Designing a helical minibinder against a VapC ribonuclease

The target is a bacterial PIN domain ribonuclease of the VapC toxin family. Its site is formed by several helices and a loop, and mixes nonpolar side chains with a few charged and polar ones. None of the binders described here has been made or assayed, and their structures and binding effects are all computed.

Target sequence: MNNIIVVDTDILIDSARSIQVAIDKLESLTNDYSIAISIITKMELIVGCRNKNELQNLEKFLRNYTLIAVNENISHKAVELLINYKLSHGLLIPDAFIAATVISINGYLLSKNQSDYRFINELNLHPYP

Starting binder sequence: DNEEEIELLFMIYEEIKELLRKMRDSPGEMTAAEIIYLALAIQVFFELFERIVENIRREAEENQ

Structure prediction before any mutation:
């Protein structure tokens, strides 16, 4: 029962800013899931840092999460998702990579933006809040 | 027939072109999200292009 759940950027930001719904949700998931993040999420957080101190704090914060990089299989899956959903549903390129990451590890996605992902049939989208 | 994939390739090319113009003309207005989007769009463009070319090559081999 080691399901993996990938958490997106907005939930991590909320948690880092002490927003209770994000903290409570992340805590509740640790019993049933290994919590991971996509490299896309890490890059978004890094680019948002204003100085070395914020970057050091970010690295401490992320230490407890498994990082999933984009490999060849994930990249190919992201392209397949874009072929299937970009023209028809407006799937955004970063979201395709996040969804491809989750699908490739047979995991779940935790995201505040349910409508950005729910049309992807292969994706296990966890409820939030 | 690669028609849908080629249509997507053109769409991604236009997105890349628009972001590159912004980078040239107004670099201070580029957001973190736009920079990441551009990097990923370039990756997708080349992978989609490679996929299209491989399909054309395979079709040519099957017709021989």
């Amino acid at each position: 029962m080691n399901n993996i759940i990938v958490v997106d950027t907005d939930i991590l930001i909320d948690s880092a800013r002490s927003i209770q719904v994000a903290i409570d949700k992340l805590e509740s998931l640790t019993n049933d899931y290994s919590i991971a993040i996509s490299i896309i999420t890490k890059m978004e957080l890094i680019v948002g840092c204003r100085n070395k101190n914020e970057l050091q704090n970010l690295e401490k914060f992320l230490r407890n999460y498994t990082l999933i990089a984009v490999n060849e299989n994930i990249s190919h899956k992201a392209v397949e998702l874009l072929i299937n959903y970009k023209l028809s549903h407006g799937l955004l390129i970063p979201d395709a990579f996040i969804a491809a990451t989750v699908i490739s590890i047979n995991g779940y996605l935790l995201s505040k933006n349910q409508s950005d992902y729910r049309f992807i049939n292969e994706l296990n989208l966890h409820p939030y809040p | 027939d690669n028609e849908e994939e080629i249509e997507l390739l053109f769409m991604i090319y236009e997105e890349i072109k628009e972001l590159l113009r912004k980078m040239r003309d107004s670099p201070g207005e580029m957001t973190a999200a736009e920079i990441i989007y551009l990097a990923l769009a370039i990756q997708v463009f080349f992978e989609l292009f490679e996929r299209i070319v491989e399909n054309i090559r395979r079709e040519a081999e099957e017709n021989q």

The 64-residue binder meets the site with two helices. On the first, Glu5, Glu7, Leu8 and Met11 lie against a patch made of target Leu82, Ile83, Lys86 and Leu87, and Glu15 forms a salt bridge with target Lys86. On the second, Ala32 and Ile36 cover target Met43, Glu44 and Val47, while Tyr37, Leu40 and Val44 meet a hydrophobic surface that includes target Ile93, Pro94 and Phe97. The helix continues past target Ser75, Val79 and Ile83. Each design is made from the best one so far, called the incumbent, and compared with it.

Design 1 carries Met11→Val, and predicted binding is stronger. The methionine touches target Lys86 and Leu87, whereas the valine touches only Leu87. A shorter side chain may give up less freedom on binding, although the contacts alone do not explain the gain. This design becomes the incumbent.

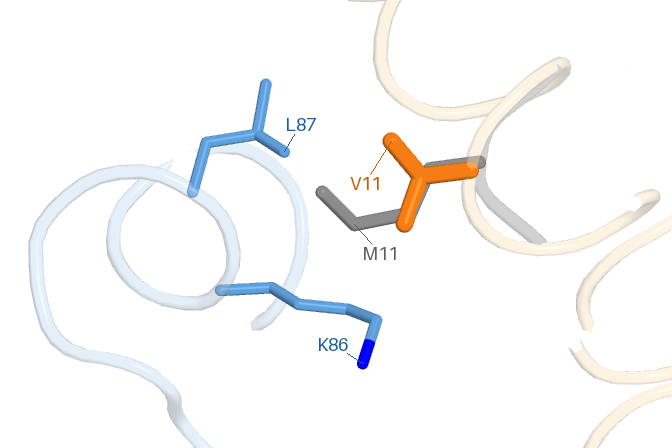
Met11→Val beside target Lys86 and Leu87, with the old side chain in gray, the new one in orange and target residues in blue. Only one of the repeated predictions is pictured each time, with dashes for its possible hydrogen bonds; some don't hold up in repeat predictions, and the text doesn't count them.

Design 2, Glu7→Arg/Leu8→Asn/Val11→Ile/Arg51→Met, is predicted to diminish binding greatly. In the incumbent, Glu7 and Val11 touch target Leu87, Arg51 touches target Ile83, and Leu8 sits among target Leu82, Ile83, Lys86 and Leu87. The mutant cannot be placed reliably on the target. A polar asparagine in that largely nonpolar niche is a plausible cause, but any of the four mutations could contribute.

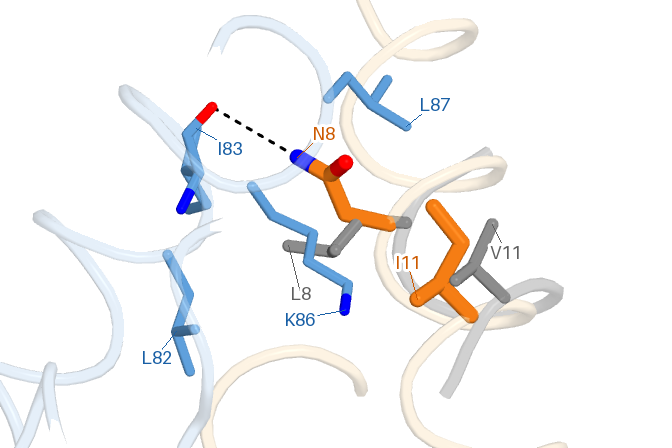
Leu8→Asn and Val11→Ile with target Leu82, Ile83, Lys86 and Leu87.

With Ile36→Val, design 3 leaves predicted affinity about the same. The valine keeps target Met43 and Glu44 but loses Val47, which binder Ile35 picks up, and binder Leu40 loses target Ile93. A slightly smaller branched side chain appears adequate here, but the incumbent keeps its isoleucine.

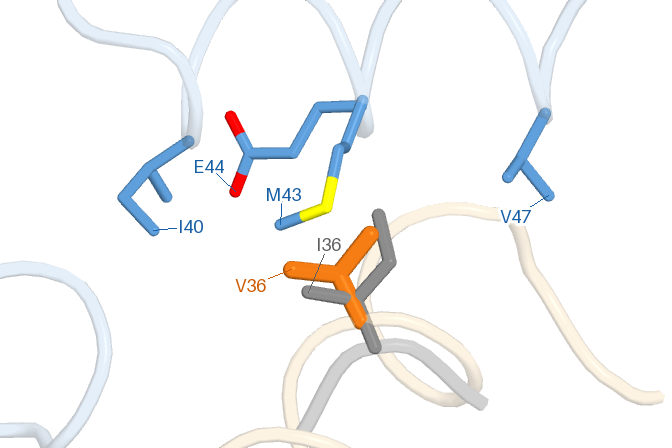
Ile36→Val with target Ile40, Met43, Glu44 and Val47.

In design 4, Ala41→Leu/Val44→Met, predicted affinity decreases sharply. Binder Ala41 only grazes target Ile93, and Val44 rests on target Leu82 and Phe97. With both enlarged, no dependable bound structure emerges. The middle of the second helix may lack room for the added bulk, though the two effects cannot be separated.

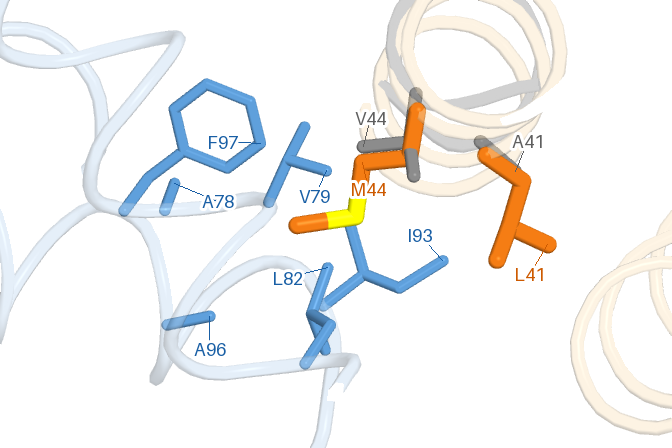
Ala41→Leu/Val44→Met, superimposed on the earlier design's pose, with target Ala78, Val79, Leu82, Ile93, Ala96 and Phe97.

Design 5, Arg21→Lys/Gln43→Tyr, is predicted to boost binding. Binder position 21 has no lasting contact with the target in either form. At position 43, tyrosine preserves the glutamine's hydrogen bond to target Ser75 and also packs against Ser75 and Phe97, as suits a side chain with both a hydroxyl and a ring. Elsewhere, binder Ile12 gains target Ile93, while binder Glu47 loses its hydrogen bond to target Ser75 and its contact with Val79. Both mutations pass into the incumbent.

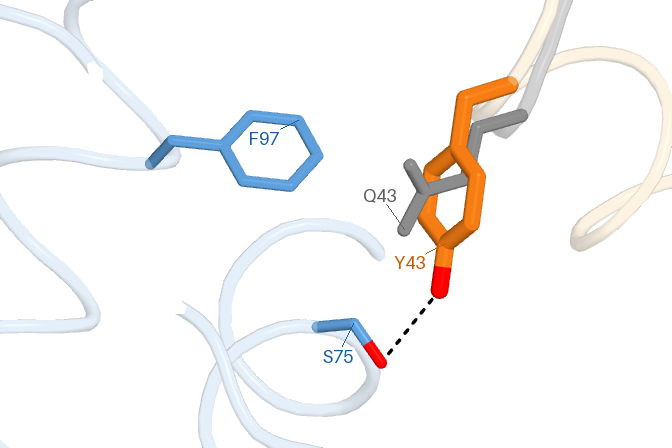
Gln43→Tyr with target Ser75 and Phe97.

Design 6 combines Val11→Met/Ala32→Glu/Tyr37→Leu/Tyr43→Glu, and predicted binding is far weaker. In the incumbent, Val11 meets target Leu87, Ala32 meets target Val47, and Tyr43 meets target Ser75 and Phe97. Binder Tyr37 hydrogen-bonds to target Lys86 while lying on Leu92, Ile93 and Pro94. The mutant's position on the target is uncertain. Removing two rings and bringing two carboxylates toward nonpolar surfaces could both be costly.

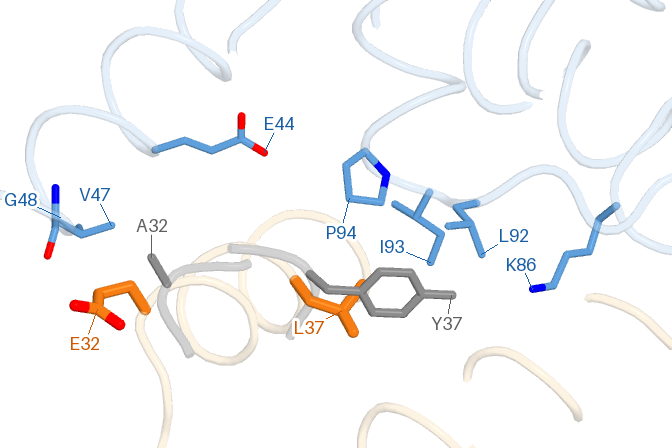
Tyr37→Leu and Ala32→Glu with target Glu44, Val47, Gly48, Lys86, Leu92, Ile93 and Pro94.

For design 7, Tyr37→His/Ala41→Leu, predicted affinity decreases steeply. No trustworthy complex is obtained. Histidine may be unable to reproduce the tyrosine's contacts with target Lys86, Leu92, Ile93 and Pro94, or leucine may crowd target Ile93. Both designs containing Leu41 fare badly, which casts suspicion on it without isolating it.

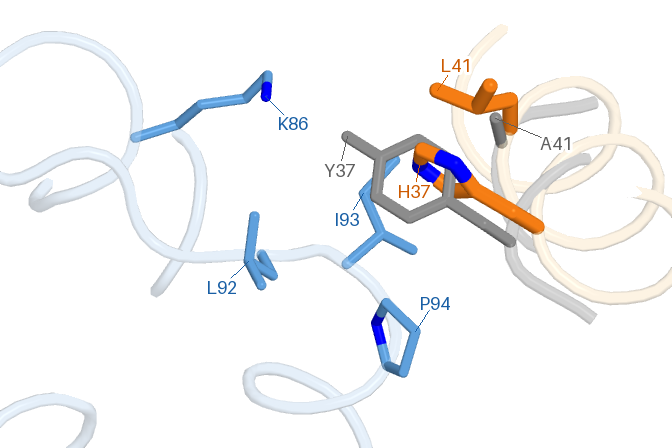
Tyr37→His/Ala41→Leu with target Lys86, Leu92, Ile93 and Pro94.

Design 8 makes the reversion Tyr43→Gln, and predicted binding is weaker. Glutamine still hydrogen-bonds to target Ser75 but lacks the ring's packing against Ser75 and Phe97. Binder Glu47 recovers its earlier contacts and binder Val44 gains target Val79, while binder Ile12 loses target Lys86 and Ile93. Because Lys21 is still present, the comparison points to tyrosine as the source of the gain in design 5. Tyr43 stays.

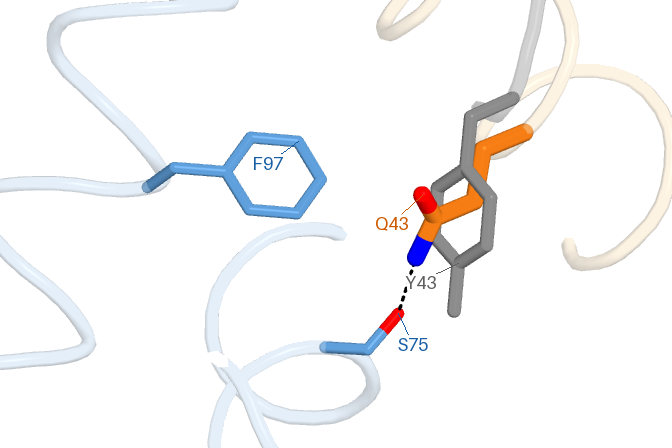
Tyr43→Gln with target Ser75 and Phe97.

Ile12→Phe, in design 9, is predicted to diminish binding greatly. The isoleucine reaches from the first helix to target Lys86 and Ile93, and phenylalanine keeps both and adds Leu82. However, binder Val11 loses target Leu87, and binder Tyr37 loses its hydrogen bond to target Lys86. The larger ring seems to win its extra contact by disturbing the fit of its neighbors.

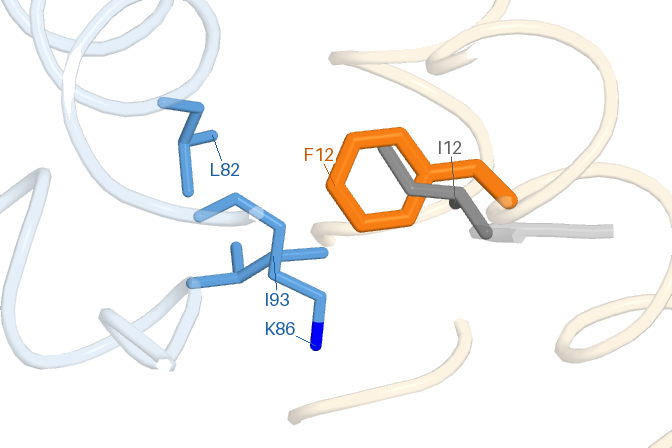
Ile12→Phe with target Leu82, Lys86 and Ile93.

Design 10 carries Leu40→Ala, and predicted binding is much weaker. The leucine sits among target Ile40, Ile93, Pro94 and Phe97, whereas alanine only brushes Ile93 and Phe97. The truncation probably leaves this hydrophobic pocket unfilled.

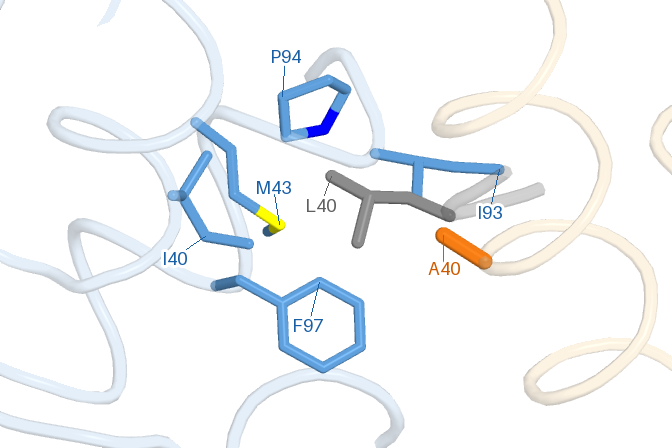
Binder Leu40→Ala with target Ile40, Met43, Ile93, Pro94 and Phe97.

With Leu40→Ile in design 11, predicted affinity again decreases sharply. Isoleucine touches the same target residues as leucine, so the contacts do not account for the loss. The two are isomers, and branching next to the backbone may fit the pocket less well. The incumbent retains Leu40.

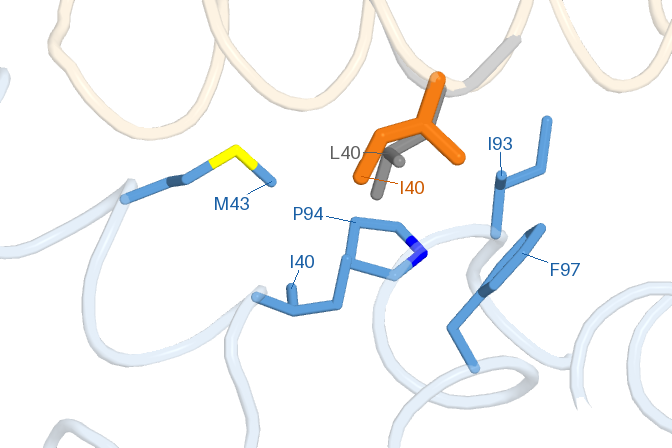
Binder Leu40→Ile with target Ile40, Met43, Ile93, Pro94 and Phe97.

Design 12, Ile36→His, has far weaker predicted binding. The isoleucine lies across target Met43, Glu44 and Val47, and the histidine mutant has no well-defined placement. Since valine is tolerated, a flat, polar ring is probably a poor substitute for a compact aliphatic group on this surface.

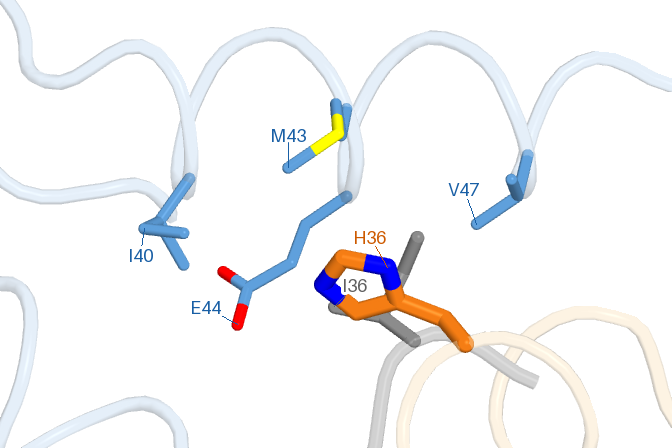
Ile36→His with target Ile40, Met43, Glu44 and Val47.

Design 13, Glu15→Asp/Arg51→Val, is predicted to diminish binding by a wide margin. Aspartate, one methylene shorter than glutamate, loses the salt bridge and scarcely reaches target Lys86. Binder Ile12 also loses its contact with that lysine, and Tyr37 its hydrogen bond. Valine, meanwhile, gives up the arginine's contact with target Ile83. Glu15 may hold the lysine in place for its other partners, but either shortening could matter.

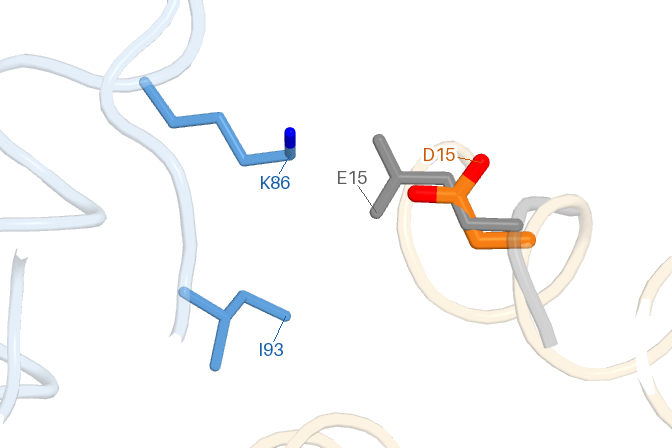
Glu15→Asp with target Lys86 and Ile93.

In design 14, Ala33→Arg, predicted affinity increases. The alanine, near the start of the second helix, makes no persistent contact. Arginine forms salt bridges with target Asp10 and Glu44 and also lies against Glu44. Its length and positive charge apparently let it engage an acidic patch beyond the alanine's reach. This design is the new incumbent.

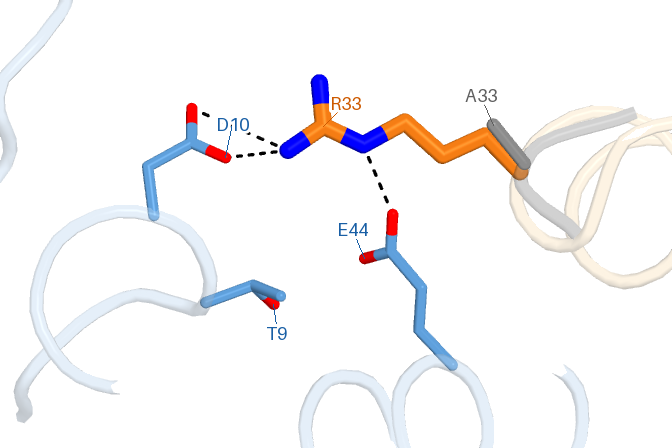
Ala33→Arg with target Thr9, Asp10 and Glu44.

Design 15 carries Arg51→Lys, and predicted binding is essentially unchanged. Both side chains rest on target Ile83, presumably through their long aliphatic stems, so the guanidinium group seems dispensable. Arg51 remains in the incumbent.

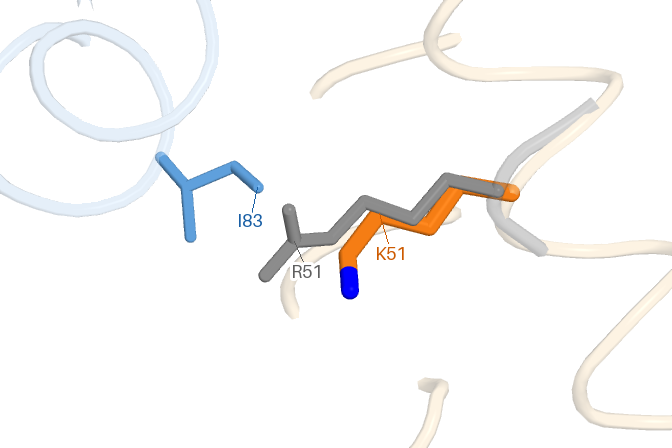
Arg51→Lys with target Ile83.

For design 16, Glu4→Asp/Ile35→Met/Ile36→Phe/Arg51→Lys, predicted binding is much weaker. Binder position 4 loses its glancing contact with target Ile83 and Leu87, position 35 loses target Val47, and this time Lys51 makes no steady contact. Phe36 keeps target Met43 and Glu44 but trades Val47 for Ile40. Nearby, binder Leu40 gains target Ile93 and loses Phe97, and binder Tyr37 loses target Leu92. The bulky ring may shift the second helix, though no single mutation can be blamed.

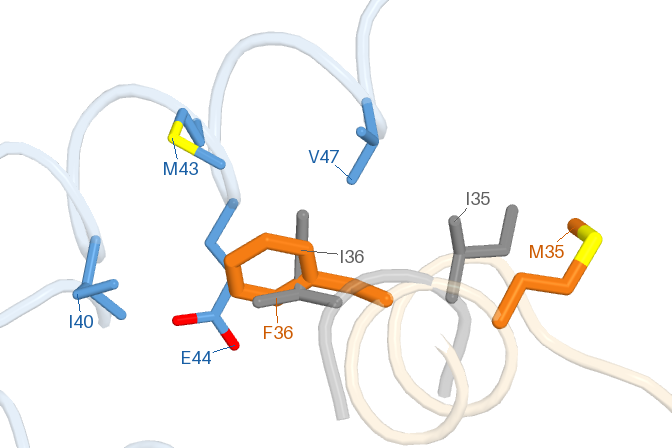
Ile36→Phe and Ile35→Met with target Ile40, Met43, Glu44 and Val47.

Design 17 repeats Ile36→Val, now alongside Arg33, and predicted affinity holds about level. As before, valine keeps target Met43 and Glu44 and loses Val47, suggesting that this particular contact adds little. The mutation is not carried forward.

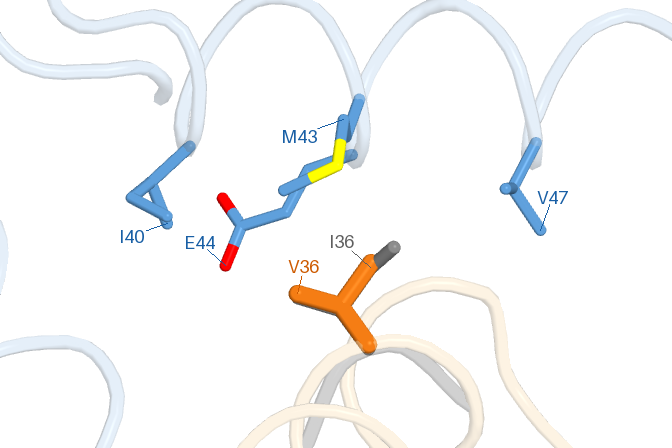
Ile36→Val with target Ile40, Met43, Glu44 and Val47.

Design 18, Tyr37→Glu/Val53→Lys, makes little difference to predicted binding. Binder position 53 has no regular partner on the target before or after. Glu37 keeps only target Pro94, giving up the hydrogen bond to Lys86 and the packing against Leu92 and Ile93. Binder Arg33 switches a salt bridge from target Asp10 to Asp95 and gains Pro94, while binder Leu40 gains target Ile93. These adjustments may offset the missing ring. Tyr37 is evidently replaceable in this setting, but the incumbent stands.

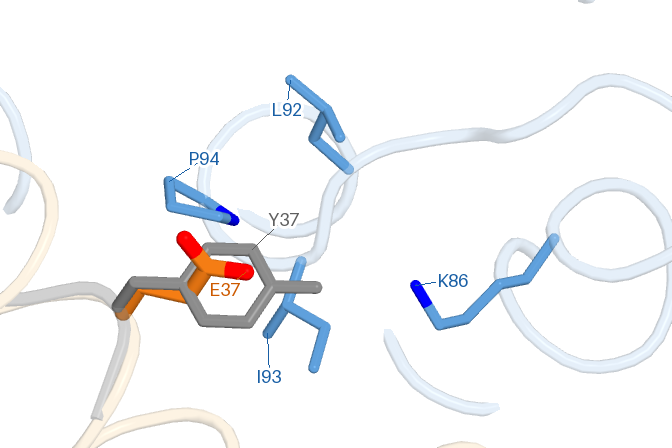
Tyr37→Glu with target Lys86, Leu92, Ile93 and Pro94.

Design 19, Phe10→Lys/Ser26→Glu/Ala32→Pro/Phe49→Tyr, is predicted to boost binding. Of these positions only 32 consistently touches the target, and there proline keeps the alanine's contact with target Val47 and adds Gly48. Proline is generally well accommodated in the first turn of a helix and may steady it. The other mutations make the binder more polar away from the interface, and the gain cannot be assigned to any one of the four. All are kept.

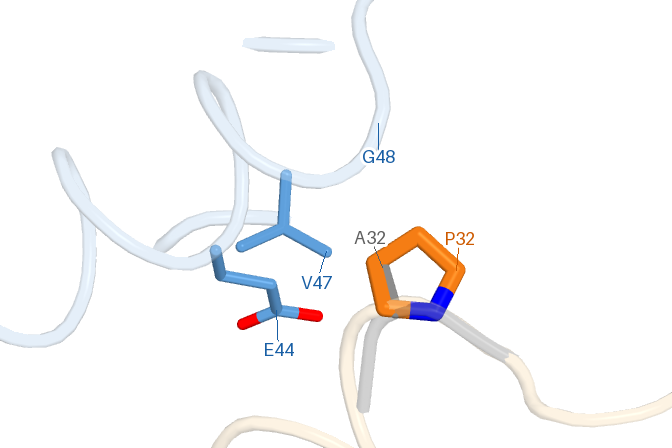
Ala32→Pro with target Glu44, Val47 and Gly48.

Design 19 is the best overall, with far stronger predicted binding than the starting binder. It differs from the start by Phe10→Lys/Met11→Val/Arg21→Lys/Ser26→Glu/Ala32→Pro/Ala33→Arg/Gln43→Tyr/Phe49→Tyr, and its interface is modelled with confidence.

Final binder sequence: DNEEEIELLKVIYEEIKELLKKMRDEPGEMTPREIIYLALAIYVFFELYERIVENIRREAEENQ

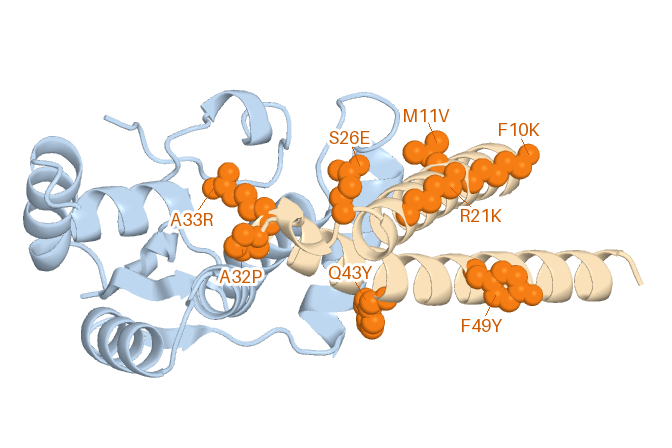
The whole final complex, with the target in pale blue, the binder in pale orange and side chains that differ from the start as orange spheres.

The predictions favor a closely fitted hydrophobic center. Binder position 40 calls for leucine against target Ile40, Pro94 and Phe97, and position 36 for isoleucine or valine against target Met43 and Glu44. Tyrosine is preferred to glutamine at position 43, where it both hydrogen-bonds to target Ser75 and meets Phe97. Binder Leu8, Val11, Ile12 and Val44 extend the nonpolar contact over target Leu82, Ile83, Leu87 and Ile93. Binder Tyr37 adds to it, although a design with glutamate there holds level when Arg33 is present.

Around this center, the predictions favor charged side chains long enough to reach their partners: arginine at position 33 for target Asp10 and Glu44, and probably glutamate at position 15 for target Lys86. Arginine or lysine serves at position 51 against target Ile83, and proline is accommodated at position 32. They argue against alanine or isoleucine at binder position 40, phenylalanine at 12 and histidine at 36. Less certainly, because the mutations occur only in combinations, they also argue against a polar residue at 8 and added bulk at 36, 41 or 44.